# Substitutions in a minibinder against a Nephilidae EF-hand protein

The binder covered a largely hydrophobic stretch near the target's C-terminus, together with part of an acidic helix near its N-terminus. The target was an EF-hand domain-containing protein from Nephilidae spiders, possibly a single domain of it. All structures and effects on binding described here were inferred by computation, and none was observed experimentally.

Target sequence: MAISKDRPKDLEDTFDIMCETNQSVDGKLSVANVKKWFRHAEVVGLATGINDKDVENAFTKVSKDKKSVDFEEFKKMVENLARSRKSDPNDLFAQLSLTVPPAVQEAIDSMKENVETL

Starting 92-residue binder: SKIKKLKKKLKEIISYFENSFYSSPYPIYLLMIKIFFKLNDLVSEKNKDDRKKIIKEIKDLLDDLKKYKDEFNEDSVKFLKEVEEVIKELEN

Backbone model:
Amino acid sequence: MAISKDRPKDLEDTFDIMCETNQSVDGKLSVANVKKWFRHAEVVGLATGINDKDVENAFTKVSKDKKSVDFEEFKKMVENLARSRKSDPNDLFAQLSLTVPPAVQEAIDSMKENVETL
Amino acid sequence: SKIKKLKKKLKEIISYFENSFYSSPYPIYLLMIKIFFKLNDLVSEKNKDDRKKIIKEIKDLLDDLKKYKDEFNEDSVKFLKEVEEVIKELEN
Repeated sequence: MAISKDRPKDLEDTFDIMCETNQSVDGKLSVANVKKWFRHAEVVGLATGINDKDVENAFTKVSKDKKSVDFEEFKKMVENLARSRKSDPNDLFAQLSLTVPPAVQEAIDSMKENVETL
Repeated sequence: SKIKKLKKKLKEIISYFENSFYSSPYPIYLLMIKIFFKLNDLVSEKNKDDRKKIIKEIKDLLDDLKKYKDEFNEDSVKFLKEVEEVIKELEN
């Protein structure tokens, strides 16, 4: 059971999938992409005490162009959020990596609807 | 009917795809994502030339997916098989 949960290396794979599913051309995610991922993963919410403004601030601190993050910037952003909450960043890495990408869930929902209307 | 058979196959593809998120290495799942998106486009596409283009893209992605055959689990095997069958039905 636990052997399938080694997540630190899976975060980069998940980031790459997020880029692919958001049609990124440069291997980077916008703040809107990151916020949508964090909400879908429930990293943003009442239970965590992390809100959208916290995400935006962490994003701005690491993003060189202030518009997008590559994987190294994204990973640092997640580490900074974990540190500010005095929690282990590996827990956030795992939580984010276990999340079905929002665009994938949207495609699943769309296919289910298309099947019903055939 | 052809439509009922197609619906059943598409529902099976959705199920194999959903299960694969937790069971397949991400290189395999990434290819399955690309194929799934194209299949969703194909199901809704009415233009004959655009359909042919999408089908070719899916076939190319299926060839890439087959390179990982030794690492397939049951969901990946069934996903590949069912997608190939659906493509045959939708080519017409």

The binder's first helix ran along target residues L98 to L118. Its second helix bridged the two regions, reaching D13, I17 and E20 on one side and V104 to N114 on the other. Each design was made from, and compared with, the best design so far.

## L30I

Binder L30, in the second helix, lay against target E20. With isoleucine there, the modelled interface was essentially unchanged, and the starting design was retained. I30 also reached target I17, while a salt bridge to the target formed at binder K34 and another disappeared at binder K11. Exchanging similar hydrophobic side chains apparently mattered little here.

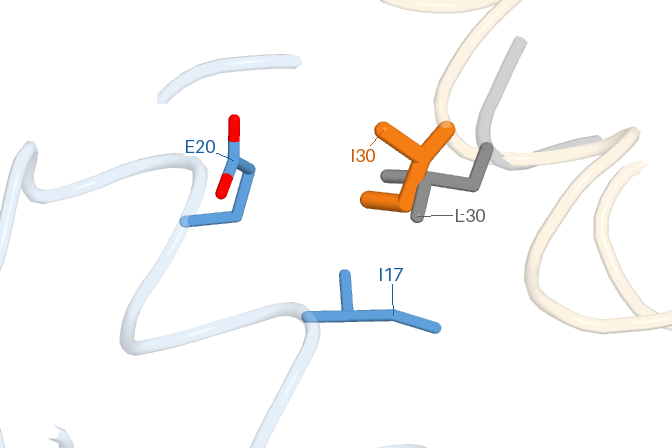
L30I beside target I17 and E20, with the old side chain in gray, the new one in orange and target residues in blue. These views use one predicted model apiece and draw its polar contacts as dashes; the text follows the consensus of the predictions, so the two can differ.

## M32Q

Binder M32, also in the second helix, had no lasting contact with the target. Replacing it with glutamine improved the modelled interface, and this became the best design so far. Q32 did not engage the target either, although binder Y29 gained a contact with target K9. Any benefit was probably indirect, and the contacts did not establish its cause.

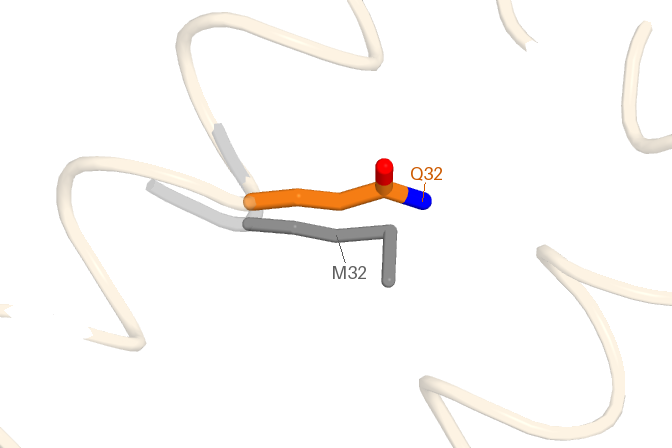
M32Q, with no target residue close enough to be drawn.

## I33A

Binder I33 rested on the hydrophobic side chain of target V104. Shortening it to alanine made the modelled interface deteriorate sharply, and the change was rejected. The binder could no longer be placed reliably on the target, so no new contacts could be assigned. The design may have depended on this hydrophobic contact, at least with the neighbouring residues it then had.

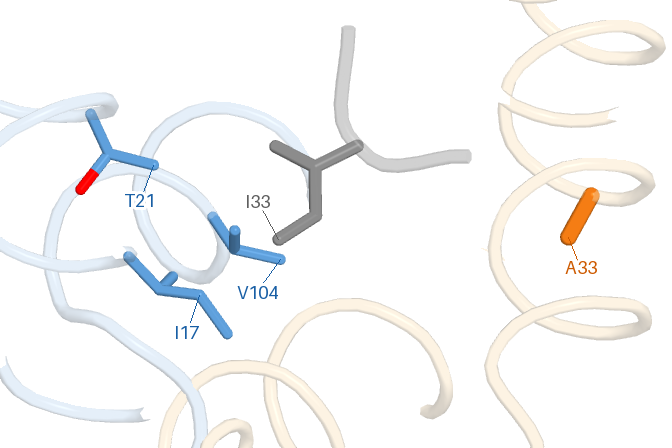
I33A laid onto the earlier design's pose, with target I17, T21 and V104.

## F21V, I33M and F72L

Binder F21, at the end of the first helix, lay against target L98, T99 and V100 and made a backbone hydrogen bond with target K9. Binder I33 touched target V104, while F72, in a binder loop, had no persistent partner. Together, the three substitutions caused a large deterioration in the modelled interface and were discarded.

V21 kept none of the phenylalanine's contacts, whereas M33 held target V104 and added E20 and T21. L72 stayed out of contact. Loss of the aromatic ring at position 21 was the likeliest cause, though it was not tested alone.

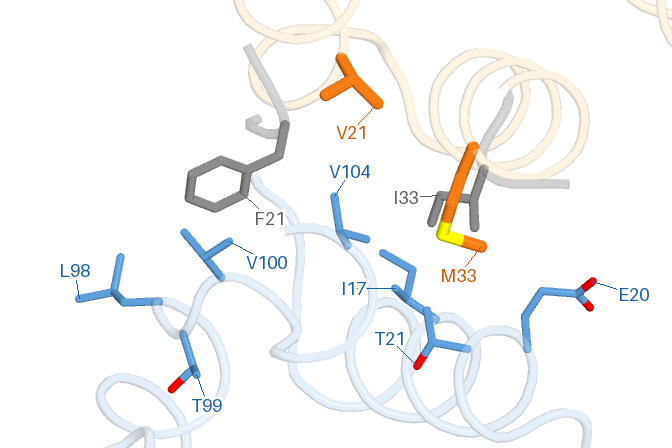
I33M and F21V, with target I17, E20, T21, L98, T99, V100 and V104.

## Y26K

Binder Y26, early in the second helix, touched target D13, D16 and I17. Lysine left the modelled interface about level, so the best design so far stood. K26 formed salt bridges with both aspartates and stayed against I17. Its charge suited this acidic patch, but exposed salt bridges compete with water and may only have offset the lost ring.

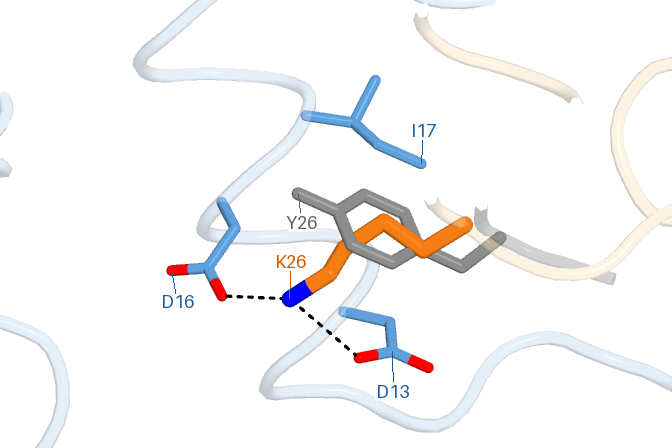
Y26K, with target D13, D16 and I17.

## Y29F, I33V and E71Q

Binder Y29 contacted target K9 and I17, and binder I33 contacted target V104. E71, in the binder's third helix, had no stable contact. The modelled interface deteriorated with this combination, which was set aside.

F29 kept target I17 but lost K9, V33 still reached V104, and Q71 made no contact. Binder F21 also lost target L98, and binder Y26 lost target D16. Removing the tyrosine hydroxyl and trimming position 33 may have loosened this region, but their effects could not be separated.

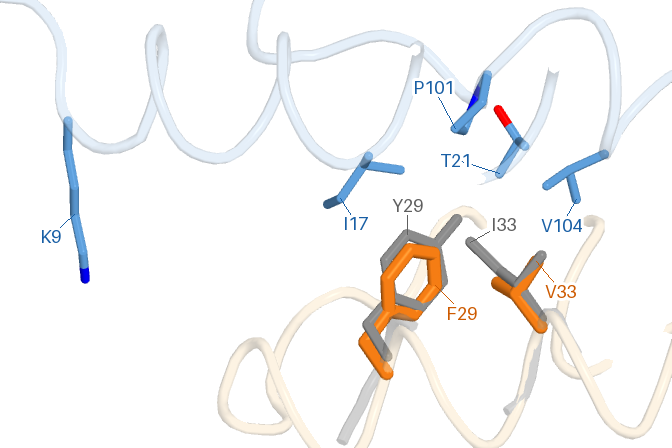
Y29F and I33V, with target K9, I17, T21, P101 and V104.

## I3V, I14Q and E71H

In the binder's first helix, I3 touched target L118, and I14 lay against target M111 and K112. Binder E71 again had no regular partner. These substitutions also made the modelled interface deteriorate, and none was kept.

V3 retained its contact, and H71 reached the target's own I3 and K5. Q14 touched target I108 and K112 but no longer M111, and the salt bridge from binder E18 to target K112 disappeared. A polar amide plausibly fitted this hydrophobic face poorly, although the other substitutions may have contributed.

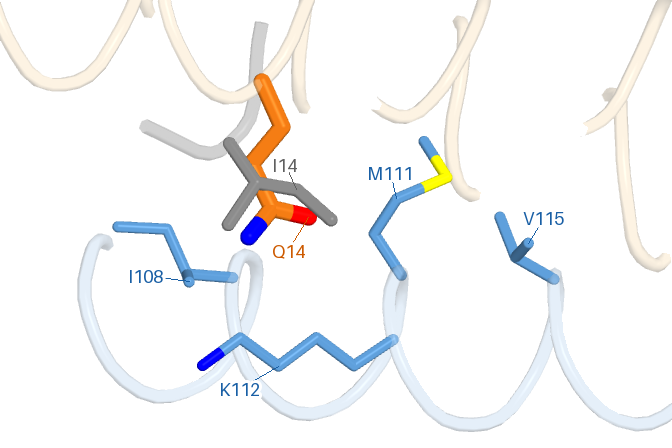
I14Q, with target I108, M111, K112 and V115.

## F37Y

Binder F37 spanned both target regions, touching T21, A103, V104 and A107. On its replacement by tyrosine, the modelled interface deteriorated, so phenylalanine stayed. Y37 kept only target A107. The added hydroxyl probably found too little room, or no suitable partner, in this mostly nonpolar site.

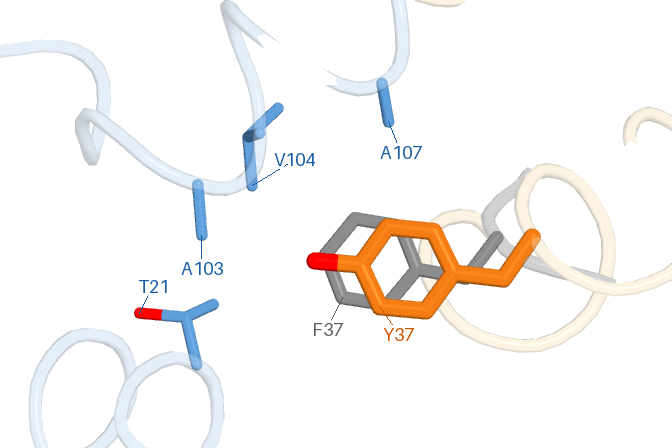
F37Y, with target T21, A103, V104 and A107.

## F17I, Y26K and S44A

Binder F17 lay against target V104 and I108, binder Y26 touched target D13, D16 and I17, and binder S44 only grazed target N114. The result was a deterioration in the modelled interface, and the set was dropped.

The new isoleucine at position 17 kept only target I108. K26 again paired with both aspartates, though without touching target I17, and A44 remained marginal. Since Y26K alone had been neutral, suspicion fell mainly on the β-branched isoleucine, whose shape may have fitted poorly, but its effect was not isolated.

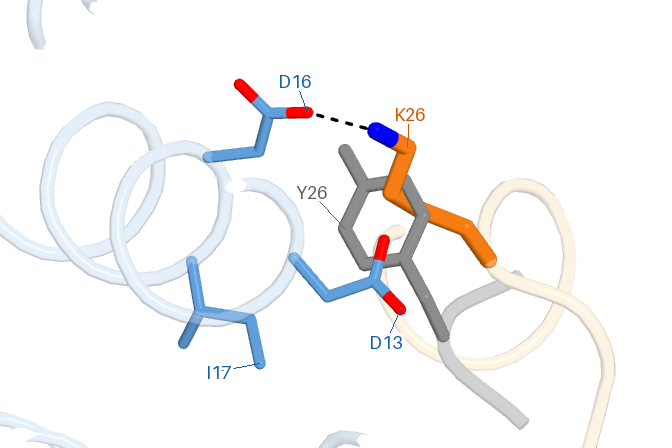
Y26K, with target D13, D16 and I17.

## F17M

Binder F17, which contacted target V104 and I108, was next changed on its own. Methionine made no appreciable difference to the modelled interface and was not adopted. M17 kept only target I108, just as isoleucine had. The lost V104 contact was therefore unlikely to explain the previous result by itself, and a flexible hydrophobic chain seemed an adequate substitute for the ring.

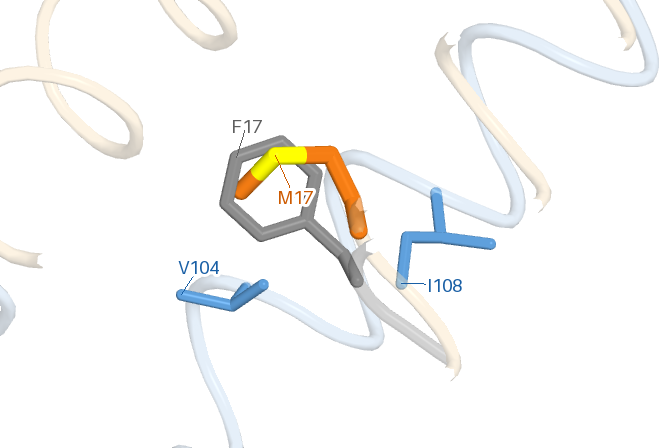
F17M, with target V104 and I108.

## F37M

Methionine was also tried in place of binder F37, the ring adjoining target T21, A103, V104 and A107. Here the modelled interface deteriorated, and the substitution was rejected. M37 only brushed T21, A103 and A107, and lost V104. Taken with F37Y, this suggested that the site preferred a broad, wholly nonpolar ring.

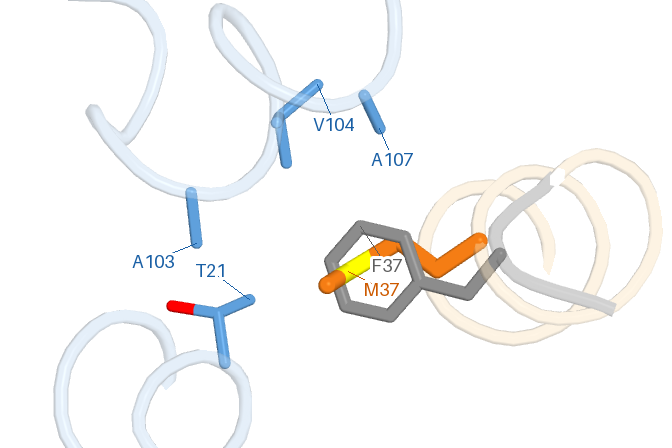
F37M, with target T21, A103, V104 and A107.

## Y26K, I33A and K34R

Binder Y26 touched target D13, D16 and I17, binder I33 rested on target V104, and binder K34 scarcely reached target E20. The modelled interface improved with all three substitutions, and they joined M32Q in the best design so far.

K26 formed salt bridges with target D13 and D16, R34 formed one with E20, and A33 had no persistent contact. Alone, Y26K had been neutral and I33A strongly harmful. Charge pairing along the acidic helix may have made the hydrophobic contact at position 33 dispensable. K34R was never tested alone, so the gain could be assigned only to the combination.

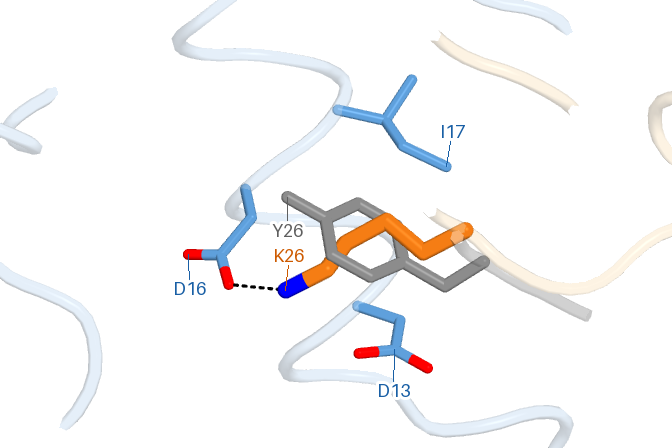
Y26K, with target D13, D16 and I17.

## L30K

Binder L30 now touched target I17 and E20, between the newly introduced K26 and R34. Lysine at this position improved the modelled interface further and was carried forward. K30 gave up target I17, stayed against E20 and formed a salt bridge with D16. Binder F37 regained target T21 and A103, which it had lost in the previous design. Unlike isoleucine earlier, lysine supplied a charge complementary to the acidic helix, which probably explained the gain.

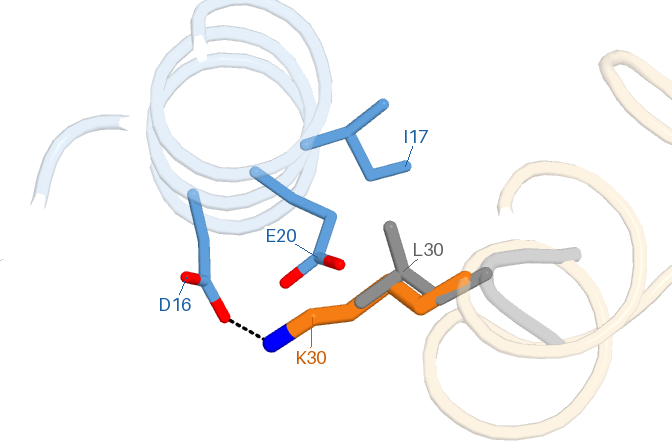
L30K, with target D16, I17 and E20.

## I3L, S20A and F21L

Binder I3 contacted target L118, and binder S20 lightly touched target K9. Binder F21 covered target L98, T99, V100 and P101, besides its backbone hydrogen bond with K9. A steep deterioration in the modelled interface followed these substitutions, and they were discarded.

L3 kept its contact and A20 had none. L21 preserved the hydrogen bond but lost the whole L98 to P101 stretch, and the salt bridge from binder K30 to target D16 also disappeared. As with valine, a smaller side chain at position 21 seemed unable to replace the ring, though it again changed in company.

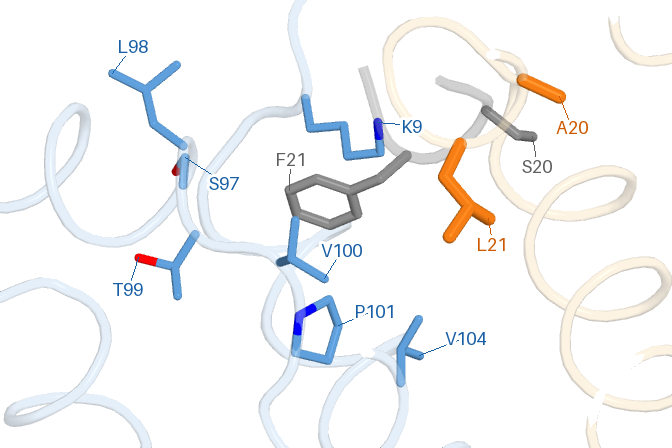
F21L and S20A, with target K9, S97, L98, T99, V100, P101 and V104.

## F17M, F21L and D50K

Binder F17 touched target V104 and I108, binder F21 engaged target K9 and L98 to P101, and D50, in the binder's third helix, had no lasting contact. This set made the modelled interface deteriorate and was not retained.

M17 kept only target I108, L21 kept only the hydrogen bond with K9, and K50 found no partner. F17M had been neutral in an earlier background, which pointed again to F21L. The contacts did not fully explain why the decline was milder than in the preceding design.

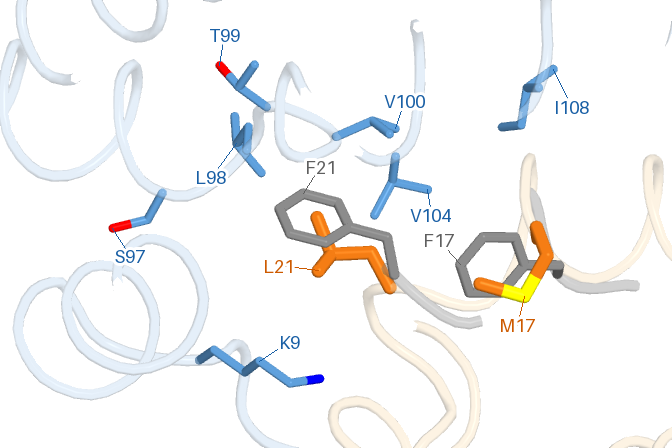
F21L and F17M, with target K9, S97, L98, T99, V100, V104 and I108.

## S24H

Binder S24, in the loop between the first two helices, made a backbone hydrogen bond with target K9. The modelled interface deteriorated severely when histidine replaced it, so serine stayed. H24 lost that bond and merely skimmed target D6. Binder F21 lost its own bond with target K9 and its contact with L98, and binder K30 lost its salt bridge. The bulkier side chain probably disturbed the loop's fit and displaced its neighbours.

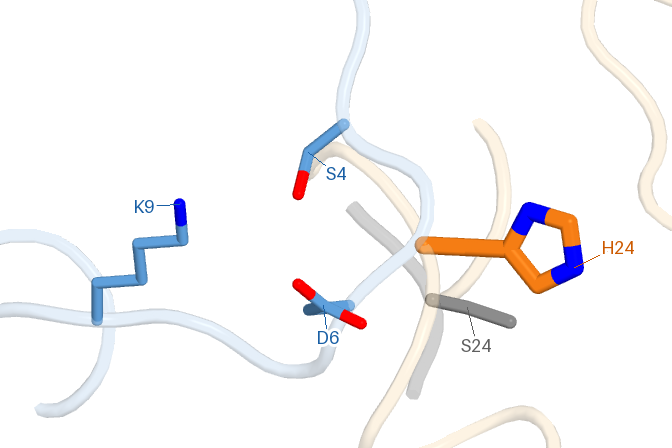
S24H, with target S4, D6 and K9.

## S44V

Binder S44, late in the second helix, made only glancing contact with target N114. With valine, the modelled interface neither improved nor deteriorated appreciably, and the best design so far was kept. V44 sat more firmly against N114, while binder N40 lost some contact with target S110. Extra hydrophobic bulk seemed to offer little at this polar edge.

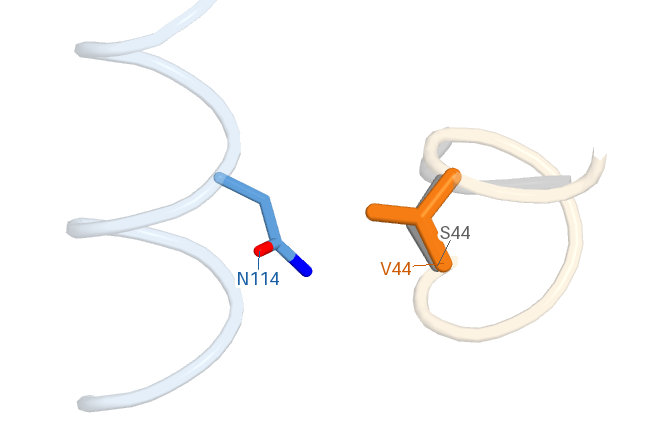
S44V, with target N114.

## The resulting design and the target's preferences

The best design overall carried Y26K, L30K, M32Q, I33A and K34R. Its modelled interface was greatly improved over the starting design's and was predicted with confidence.

Final binder sequence: SKIKKLKKKLKEIISYFENSFYSSPKPIYKLQARIFFKLNDLVSEKNKDDRKKIIKEIKDLLDDLKKYKDEFNEDSVKFLKEVEEVIKELEN

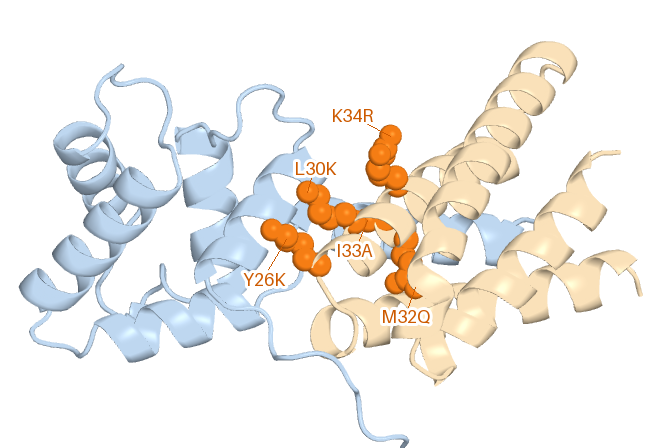
The whole final complex, with the target in pale blue, the binder in pale orange and side chains that differ from the start as orange spheres.

The predictions favored hydrophobic side chains along the target's C-terminal stretch. Binder I3, L6, L10, I14, F17, F36 and L39 covered target V104 to L118, supported by salt bridges from binder K11 and E18 to target E116 and K112, and by hydrogen bonds from binder N40. Most of these positions were never varied, and position 17 tolerated methionine.

Phenylalanine was preferred at binder position 37, against target T21, A103, V104 and A107, and apparently at position 21, against target L98 to P101. Serine at position 24 suited the loop that hydrogen-bonded with target K9. Opposite target D13, D16 and E20, the predictions favored positive charges at binder positions 26, 30 and 34 together. Glutamine was preferred to methionine at position 32, for reasons that remained unclear.

The predictions disfavored tyrosine or methionine at position 37, histidine at 24, and alanine at 33 without the accompanying charge substitutions. Smaller aliphatic residues at position 21 and glutamine at 14 also appeared best avoided, although that evidence came only from combined substitutions.